# Side-chain chemistry at an antibody interface with ribosomal protein uL22

A surface that mixes exposed hydrophobic side chains with charges of both signs poses a double problem: a binder must cover the nonpolar groups without depriving their charged neighbours of water or a polar partner. Such a site, largely helical, was examined on large ribosomal subunit protein uL22 from Alphaproteobacteria. All structures and outcomes described here were computed, and none was measured experimentally.

Target sequence: METKTAQAILKSIRVSPRKLDLLAAKIRGMKVDKAIAYLTFSPKRSAKDVKKNLLSAIANAENNHNMDIDRLYVREAFVGPGIKLKRFQARAKGKAGSIHKVFSHLSIKVSEKEV

Starting antibody Fv: VH: QVQLVQSGAEVKKPGSSVKVSCKASGGESLGFYVGWVRQAPGQGLEWVGSVVTINGEPNYARKFQGRVTITADKSSNIAYMELTSLRFEDTAVYYCARRELPSLGPPEPPSLGVLLVWGQGTTVTVSS VL: QSALTQPPSASGSPGQSVTISCTGTYNGGRSLLGVSWYQQHAGKVPKLMIFEGSKRPSGVPDRFSGSKSGNTASLTVSGLQAEDEADYYCSSERIRELTQVFGGGTKLTVL

Folding the sequences together gives this model.
Amino acid sequence: METKTAQAILKSIRVSPRKLDLLAAKIRGMKVDKAIAYLTFSPKRSAKDVKKNLLSAIANAENNHNMDIDRLYVREAFVGPGIKLKRFQARAKGKAGSIHKVFSHLSIKVSEKEV
Amino acid sequence: QVQLVQSGAEVKKPGSSVKVSCKASGGESLGFYVGWVRQAPGQGLEWVGSVVTINGEPNYARKFQGRVTITADKSSNIAYMELTSLRFEDTAVYYCARRELPSLGPPEPPSLGVLLVWGQGTTVTVSS
Amino acid sequence: QSALTQPPSASGSPGQSVTISCTGTYNGGRSLLGVSWYQQHAGKVPKLMIFEGSKRPSGVPDRFSGSKSGNTASLTVSGLQAEDEADYYCSSERIRELTQVFGGGTKLTVL
Repeated sequence: METKTAQAILKSIRVSPRKLDLLAAKIRGMKVDKAIAYLTFSPKRSAKDVKKNLLSAIANAENNHNMDIDRLYVREAFVGPGIKLKRFQARAKGKAGSIHKVFSHLSIKVSEKEV
Repeated sequence: QVQLVQSGAEVKKPGSSVKVSCKASGGESLGFYVGWVRQAPGQGLEWVGSVVTINGEPNYARKFQGRVTITADKSSNIAYMELTSLRFEDTAVYYCARRELPSLGPPEPPSLGVLLVWGQGTTVTVSS
Repeated sequence: QSALTQPPSASGSPGQSVTISCTGTYNGGRSLLGVSWYQQHAGKVPKLMIFEGSKRPSGVPDRFSGSKSGNTASLTVSGLQAEDEADYYCSSERIRELTQVFGGGTKLTVL
């Protein structure tokens, strides 16, 4: 049985993986139109990035995989740690700049519901 | 149950602008999304655009891109639609509408753009 | 103009069922998304009857039902009553643009 998937990856999202995963977990399993509505109305700062990534996966599904958007759902929404920014930590004086920028990446896969 | 009250009828000349207001009343909220739909005399419904009230993000039908501005003032619970460079074919009733307010419980939100609560409409007449 | 095609009119006798179609013609006839149906009596504001293809808001009788197959959505009014005489509009989401489109409307006459 072949299961078509389409994905998009957004790297370097400035939010902790734990915070981003709260949004990812919420949309996991949703039909894409409902996920878009949820993200659109979310007050969380990173919801805009998650929405952008989901829209990219939907566009890929339609354009490159010829999928039926009406049947699309969020099959996977994986959050992983991204690159930690080290440049401010490497300044001449000791640890005066102890600020670390935490980045995450998000992989969204969509697929058609099989019935 | 009065929920959305729009500004009164307007008569405008070609080339001018109109700004229609839509106020949530009776202690109600605009909610998170306001859509604007128009209906020319004897014609069907036509989607003009929308705004997400929490962040001010608008979306416009391509036909109106460049001539319409849709805004919301969350603090006053008023949404606005301004249409510029008016033409005779812009004569219509302009409706504002909002989606259902969020309910409690495990959310399965309705799709974006479901228009549940409608204002009474504002007649805009473009005439020389 | 509109990318959703509805028949301009439909009719039925009291007690019968009438089905109004809504067919997408944009994007090569791809499936419709986020379909809603609105009822509008003459001189009145539109009223939401169906959303998400088949769901009814509170207060809408269950004799109004919706369905969808591919690029076509349908509104069925069973047990037709005189008060059902109105114009009916479908709408669909364009999720990639975050916009909507309405059909041209169908005048339902109760004979």

Heavy- and light-chain residues carry the prefixes H: and L:, and target residues carry none. Numbering runs sequentially along each chain.

Initially, the heavy chain surrounded F41, while the light chain met a hydrophobic patch around I36 and I58 and the acids D33, E62, D68 and D70. Each design was compared with the working design, the best up to that point.

## 1. L:L33F

L:L33F, in CDR-L1, was predicted to be neutral and was not kept. Leucine had packed against D33, and phenylalanine also reached I69 and D70. H:P109 gained a backbone hydrogen bond to K34 and L:K68 a salt bridge with D68, but L:S31 lost its hydrogen bond to D68 and L:I95 left V32. Gains and losses may have cancelled.

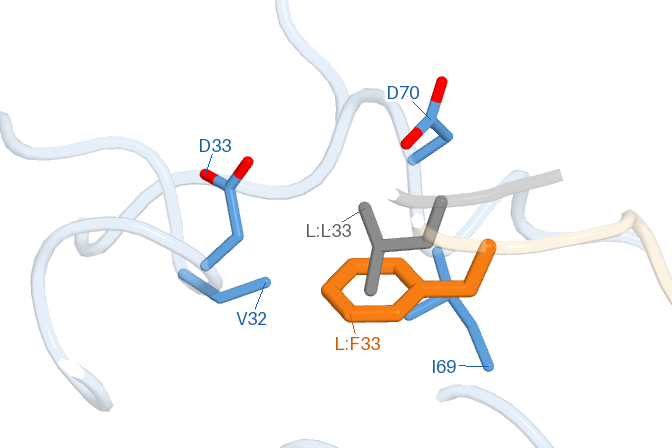
L:L33F beside V32, D33, I69 and D70, with the old side chain gray, the new one orange and target residues blue. The close-ups each come from a single predicted structure, whose polar contacts are dashed; the discussion ignores those that don't recur across predictions.

## 2. L:L32I

The neighbouring change L:L32I had no appreciable predicted effect and was set aside. Both isomers only grazed D70. L:R30 lost its salt bridge with E62 and L:S31 its hydrogen bond to D68, suggesting that these bonds contributed little.

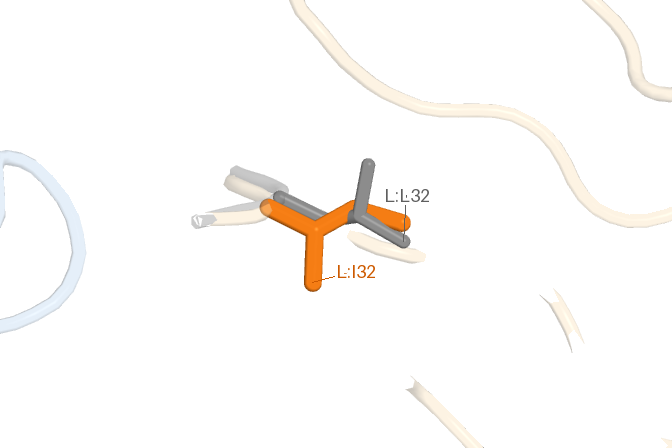
L:L32I, with no target residue close enough to be drawn.

## 3. H:V52R/L:L33V/L:L98I

H:V52R/L:L33V/L:L98I was predicted to weaken binding greatly and was discarded. H:V52 in CDR-H2 had packed against T40 and F41, L:L33 had met D33, and L:L98 in CDR-L3 had brushed I36 and K51. The new complex could not be modelled reliably. A long, charged arginine may have fitted poorly beside F41, but no change was tested separately.

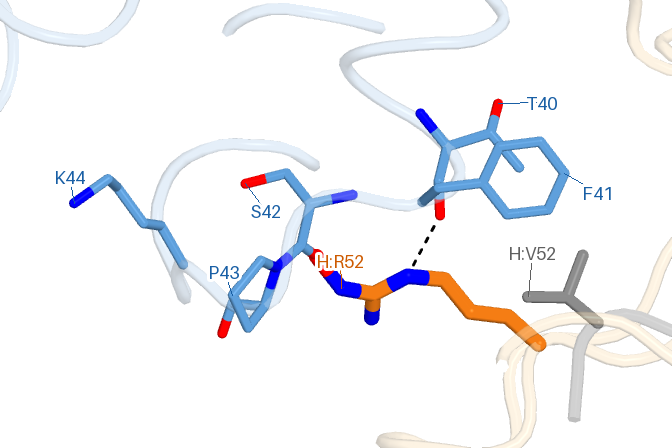
H:V52R with T40, F41, S42, P43 and K44.

## 4. L:R30K

Predicted binding was essentially unchanged by L:R30K, so arginine stayed in CDR-L1. It had formed a salt bridge with E62, whereas lysine hydrogen-bonded to that residue's backbone and packed against E62 and N66. Either long, basic side chain seemed acceptable here.

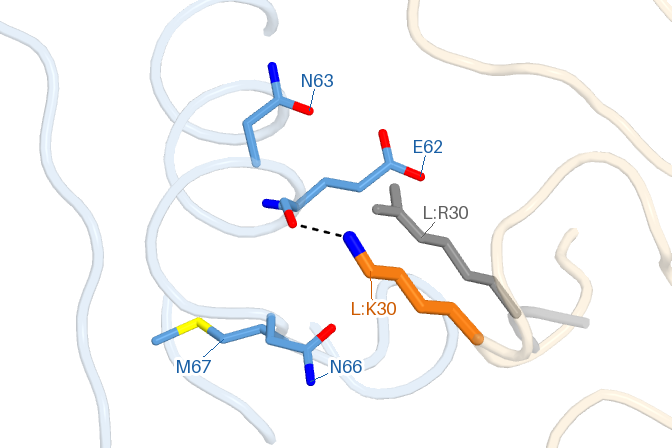
L:R30K with E62, N63, N66 and M67.

## 5. L:I95T

L:I95T, in CDR-L3, was predicted to be deleterious and was rejected. Isoleucine had packed against V32, D33, I36 and I58; threonine retained only I36, and neighbouring L:R96 left A59. Although similarly branched, threonine is smaller and polar, and probably covered the hydrophobic patch less well.

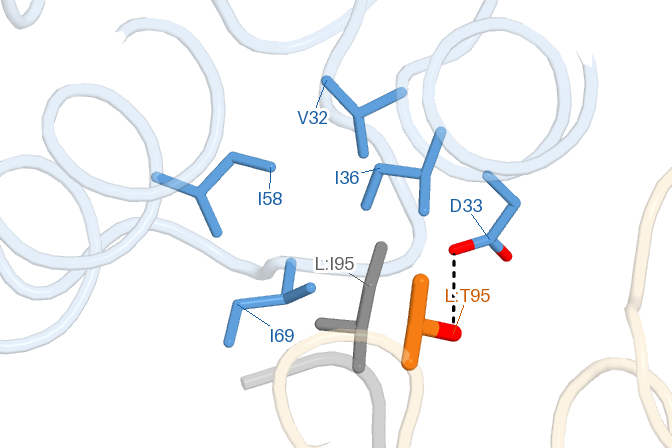
L:I95T with V32, D33, I36, I58 and I69.

## 6. L:I95L

At the same position, L:I95L was predicted to be neutral, and isoleucine remained. Leucine lost V32 but preserved packing against D33, I36 and I58. Together with the threonine result, this implied that nonpolar bulk mattered more than branching pattern.

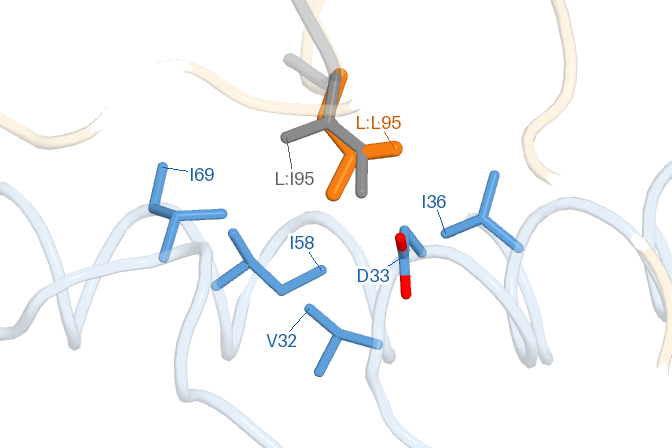
L:I95L with V32, D33, I36, I58 and I69.

## 7. H:L112G

H:L112G, in CDR-H3, made little difference to predicted binding and was not adopted. Leucine had lain against A37, T40 and F41, while glycine made no persistent contact. The contacts did not explain this tolerance, although other heavy-chain residues still covered F41.

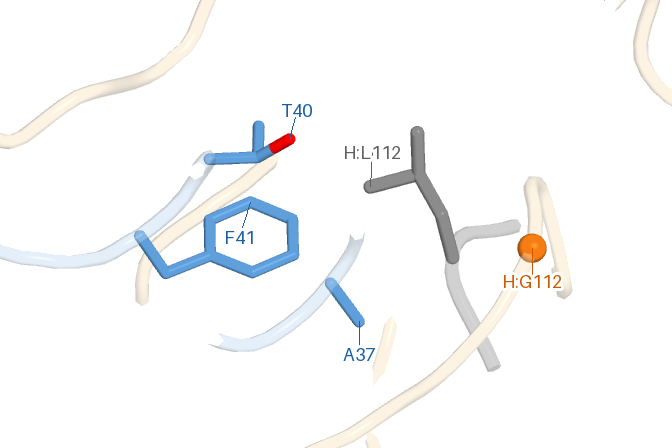
H:L112G with A37, T40 and F41.

## 8. L:L33H

L:L33H was predicted to strengthen binding and entered the working design. Histidine kept leucine's packing against D33, added I69 and hydrogen-bonded to D70, as did the backbone of L:G34. The H:P109 bond to K34 and the L:K68 bridge to D68 also appeared, but both had accompanied phenylalanine without benefit. A ring able to donate a hydrogen bond therefore seemed better suited to this acidic edge than a purely nonpolar one.

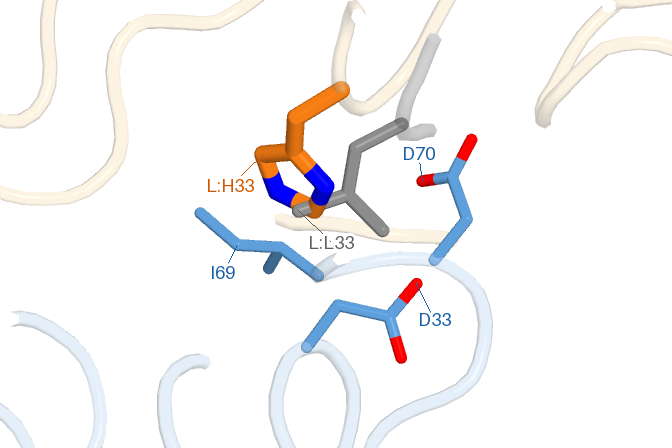
L:L33H with D33, I69 and D70.

## 9. L:R96S

Weaker binding was predicted for L:R96S, in CDR-L3, and it was dropped. Arginine had packed only against A59 in the working design; serine added I58 and a hydrogen bond to E62. However, H:Y33 and H:V52 left F41, and H:P109 lost its bond to K34. These distant losses suggested a shift of the whole Fv that outweighed the local gains.

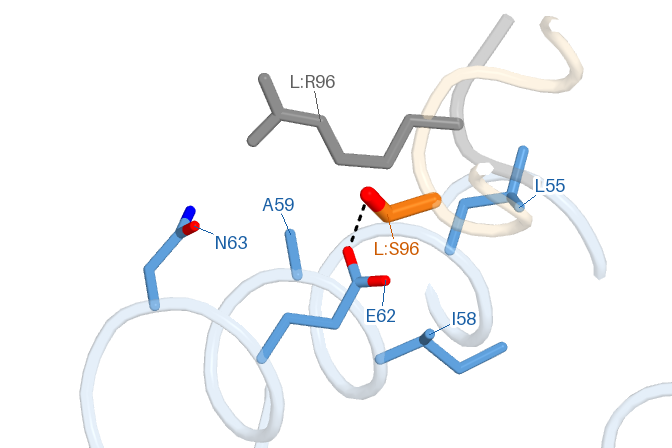
L:R96S with L55, I58, A59, E62 and N63.

## 10. H:E57G/L:R30K/L:I95P

The combination H:E57G/L:R30K/L:I95P was predicted to be strongly deleterious and was abandoned. Beforehand, H:E57 in CDR-H2 had grazed K51, L:R30 had engaged E62 and N63, and L:I95 had packed against I36, I58 and I69. No dependable binding arrangement emerged afterwards. Proline, which restricts the backbone and offers less reach, was a plausible but unproven cause.

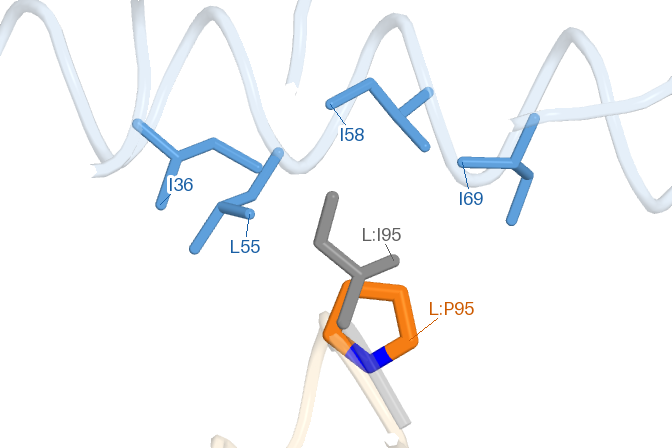
L:I95P with I36, L55, I58 and I69.

## 11. H:E57R/H:R99K/H:P109G

H:E57R/H:R99K/H:P109G was predicted to weaken binding markedly and was not retained. Replacing the marginal glutamate with H:R57 put a positive charge near K48. In CDR-H3, H:K99 lacked arginine's packing against F41, and H:G109 lacked proline's backbone bond to K34, which also lost its salt bridge with L:E52. Repulsion, poorer packing and a looser loop could each have contributed.

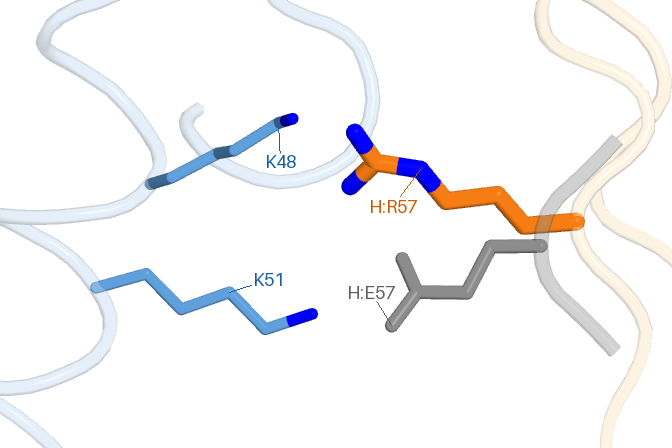
H:E57R with K48 and K51.

## 12. H:E57D/L:S31Y/L:R94K

H:E57D/L:S31Y/L:R94K was predicted to be beneficial, and all three changes were carried forward. In CDR-L1, serine had packed only against D68, whereas tyrosine spanned N66, M67 and D68. H:D57 kept the negative charge and grazed K48 instead of K51. Neither residue at L:94, in CDR-L3, made steady contact. The broad tyrosine ring offered the most visible explanation, though its contribution was not isolated.

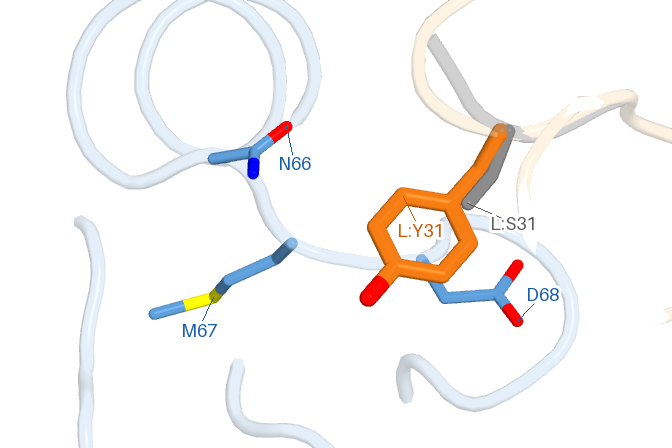
L:S31Y with N66, M67 and D68.

## 13. H:Y33E/H:L112M/L:Y31L

A large predicted loss of binding followed H:Y33E/H:L112M/L:Y31L, leaving the working design in place. Glutamate in CDR-H1 gave up tyrosine's packing against F41, H:M112 met I36 instead of T40 and F41, and L:L31 retained only D68. H:R99 also left F41, and the H:P109 bond to K34 disappeared. Uncovering F41 may have been costly, but the changes could not be separated.

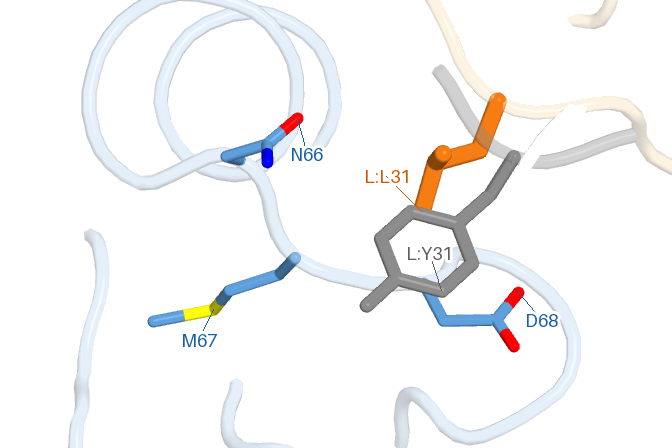
L:Y31L with N66, M67 and D68.

## 14. H:I54L/H:D57P/L:Y31W

H:I54L/H:D57P/L:Y31W was predicted to be highly deleterious and was discarded. Position H:54, in CDR-H2, brushed F41 before and after, while H:P57 lost aspartate's slight contact with K48. L:W31 preserved packing against M67 and D68 and hydrogen-bonded to the N66 backbone. K34, however, lost its bonds to H:P109 and L:E52. Proline or the bulkier tryptophan may have displaced the Fv.

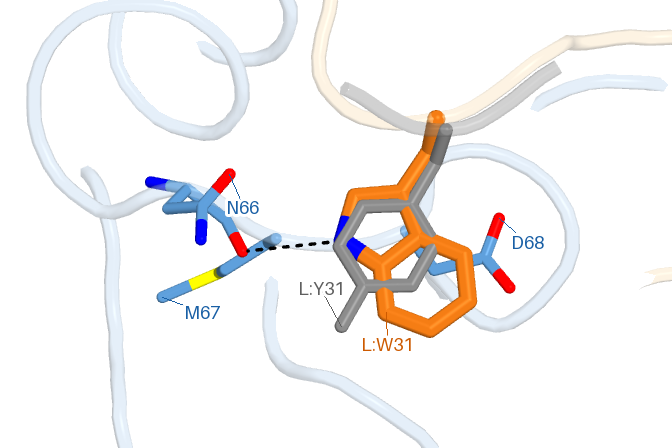
L:Y31W with N66, M67 and D68.

## 15. L:L32I

In the altered CDR-L1 loop, L:L32I was predicted to strengthen binding and was kept. Both isomers merely skirted D68 and D70. H:L112 regained A37 and L:I95 regained V32, while L:Y31 left N66 and L:H33 lost its bond to D70. Since the same change had been neutral in design 2, its effect was probably indirect, perhaps shaping the loop between the new tyrosine and histidine.

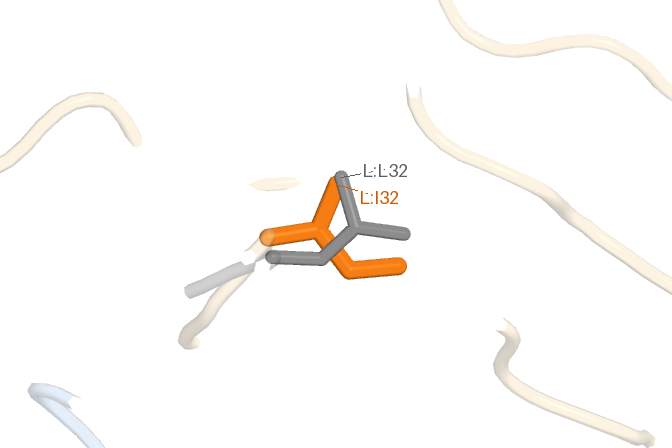
L:L32I, for which no target residue lies near enough to be shown.

## What the target asks of a binder

Design 15 was the best overall, combining H:E57D/L:S31Y/L:L32I/L:L33H/L:R94K. Its interface was modelled with confidence, and it was predicted to bind far better than the starting antibody.

Final sequence: VH: QVQLVQSGAEVKKPGSSVKVSCKASGGESLGFYVGWVRQAPGQGLEWVGSVVTINGDPNYARKFQGRVTITADKSSNIAYMELTSLRFEDTAVYYCARRELPSLGPPEPPSLGVLLVWGQGTTVTVSS VL: QSALTQPPSASGSPGQSVTISCTGTYNGGRYIHGVSWYQQHAGKVPKLMIFEGSKRPSGVPDRFSGSKSGNTASLTVSGLQAEDEADYYCSSEKIRELTQVFGGGTKLTVL

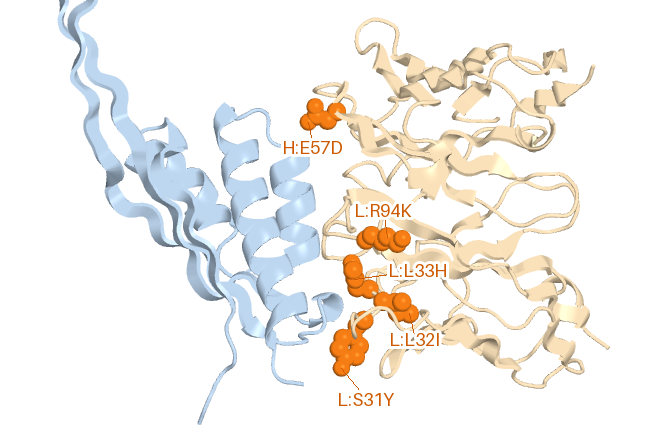
The final complex, with the target pale blue, the binder pale orange and side chains that differ from the start as orange spheres.

The predictions favored covering two hydrophobic regions. The patch around I36 and I58 preferred isoleucine or leucine at L:95. F41 was enclosed by H:F32, H:Y33, H:V52, H:I54, H:R99 and H:L112, although the last side chain had proved dispensable in the starting context.

Around these regions, the predictions favored polar complementarity: histidine at L:33 near D33 and D70, arginine at L:96 near E62, and L:K68 opposite D68 and D70. Tyrosine at L:31 and aspartate at H:57, which ultimately formed a salt bridge with K48, were supported only as part of a combination. Isoleucine at L:32 helped only after other changes. K34 was held by L:E52 and the H:P109 backbone, the latter bond being lost in several weaker designs.

Small polar residues at L:95 or L:96 were disfavored. With less certainty, because they appeared only in combinations, so were new charges at H:33 or H:52, a positive charge facing K48, and proline at L:95 or H:57.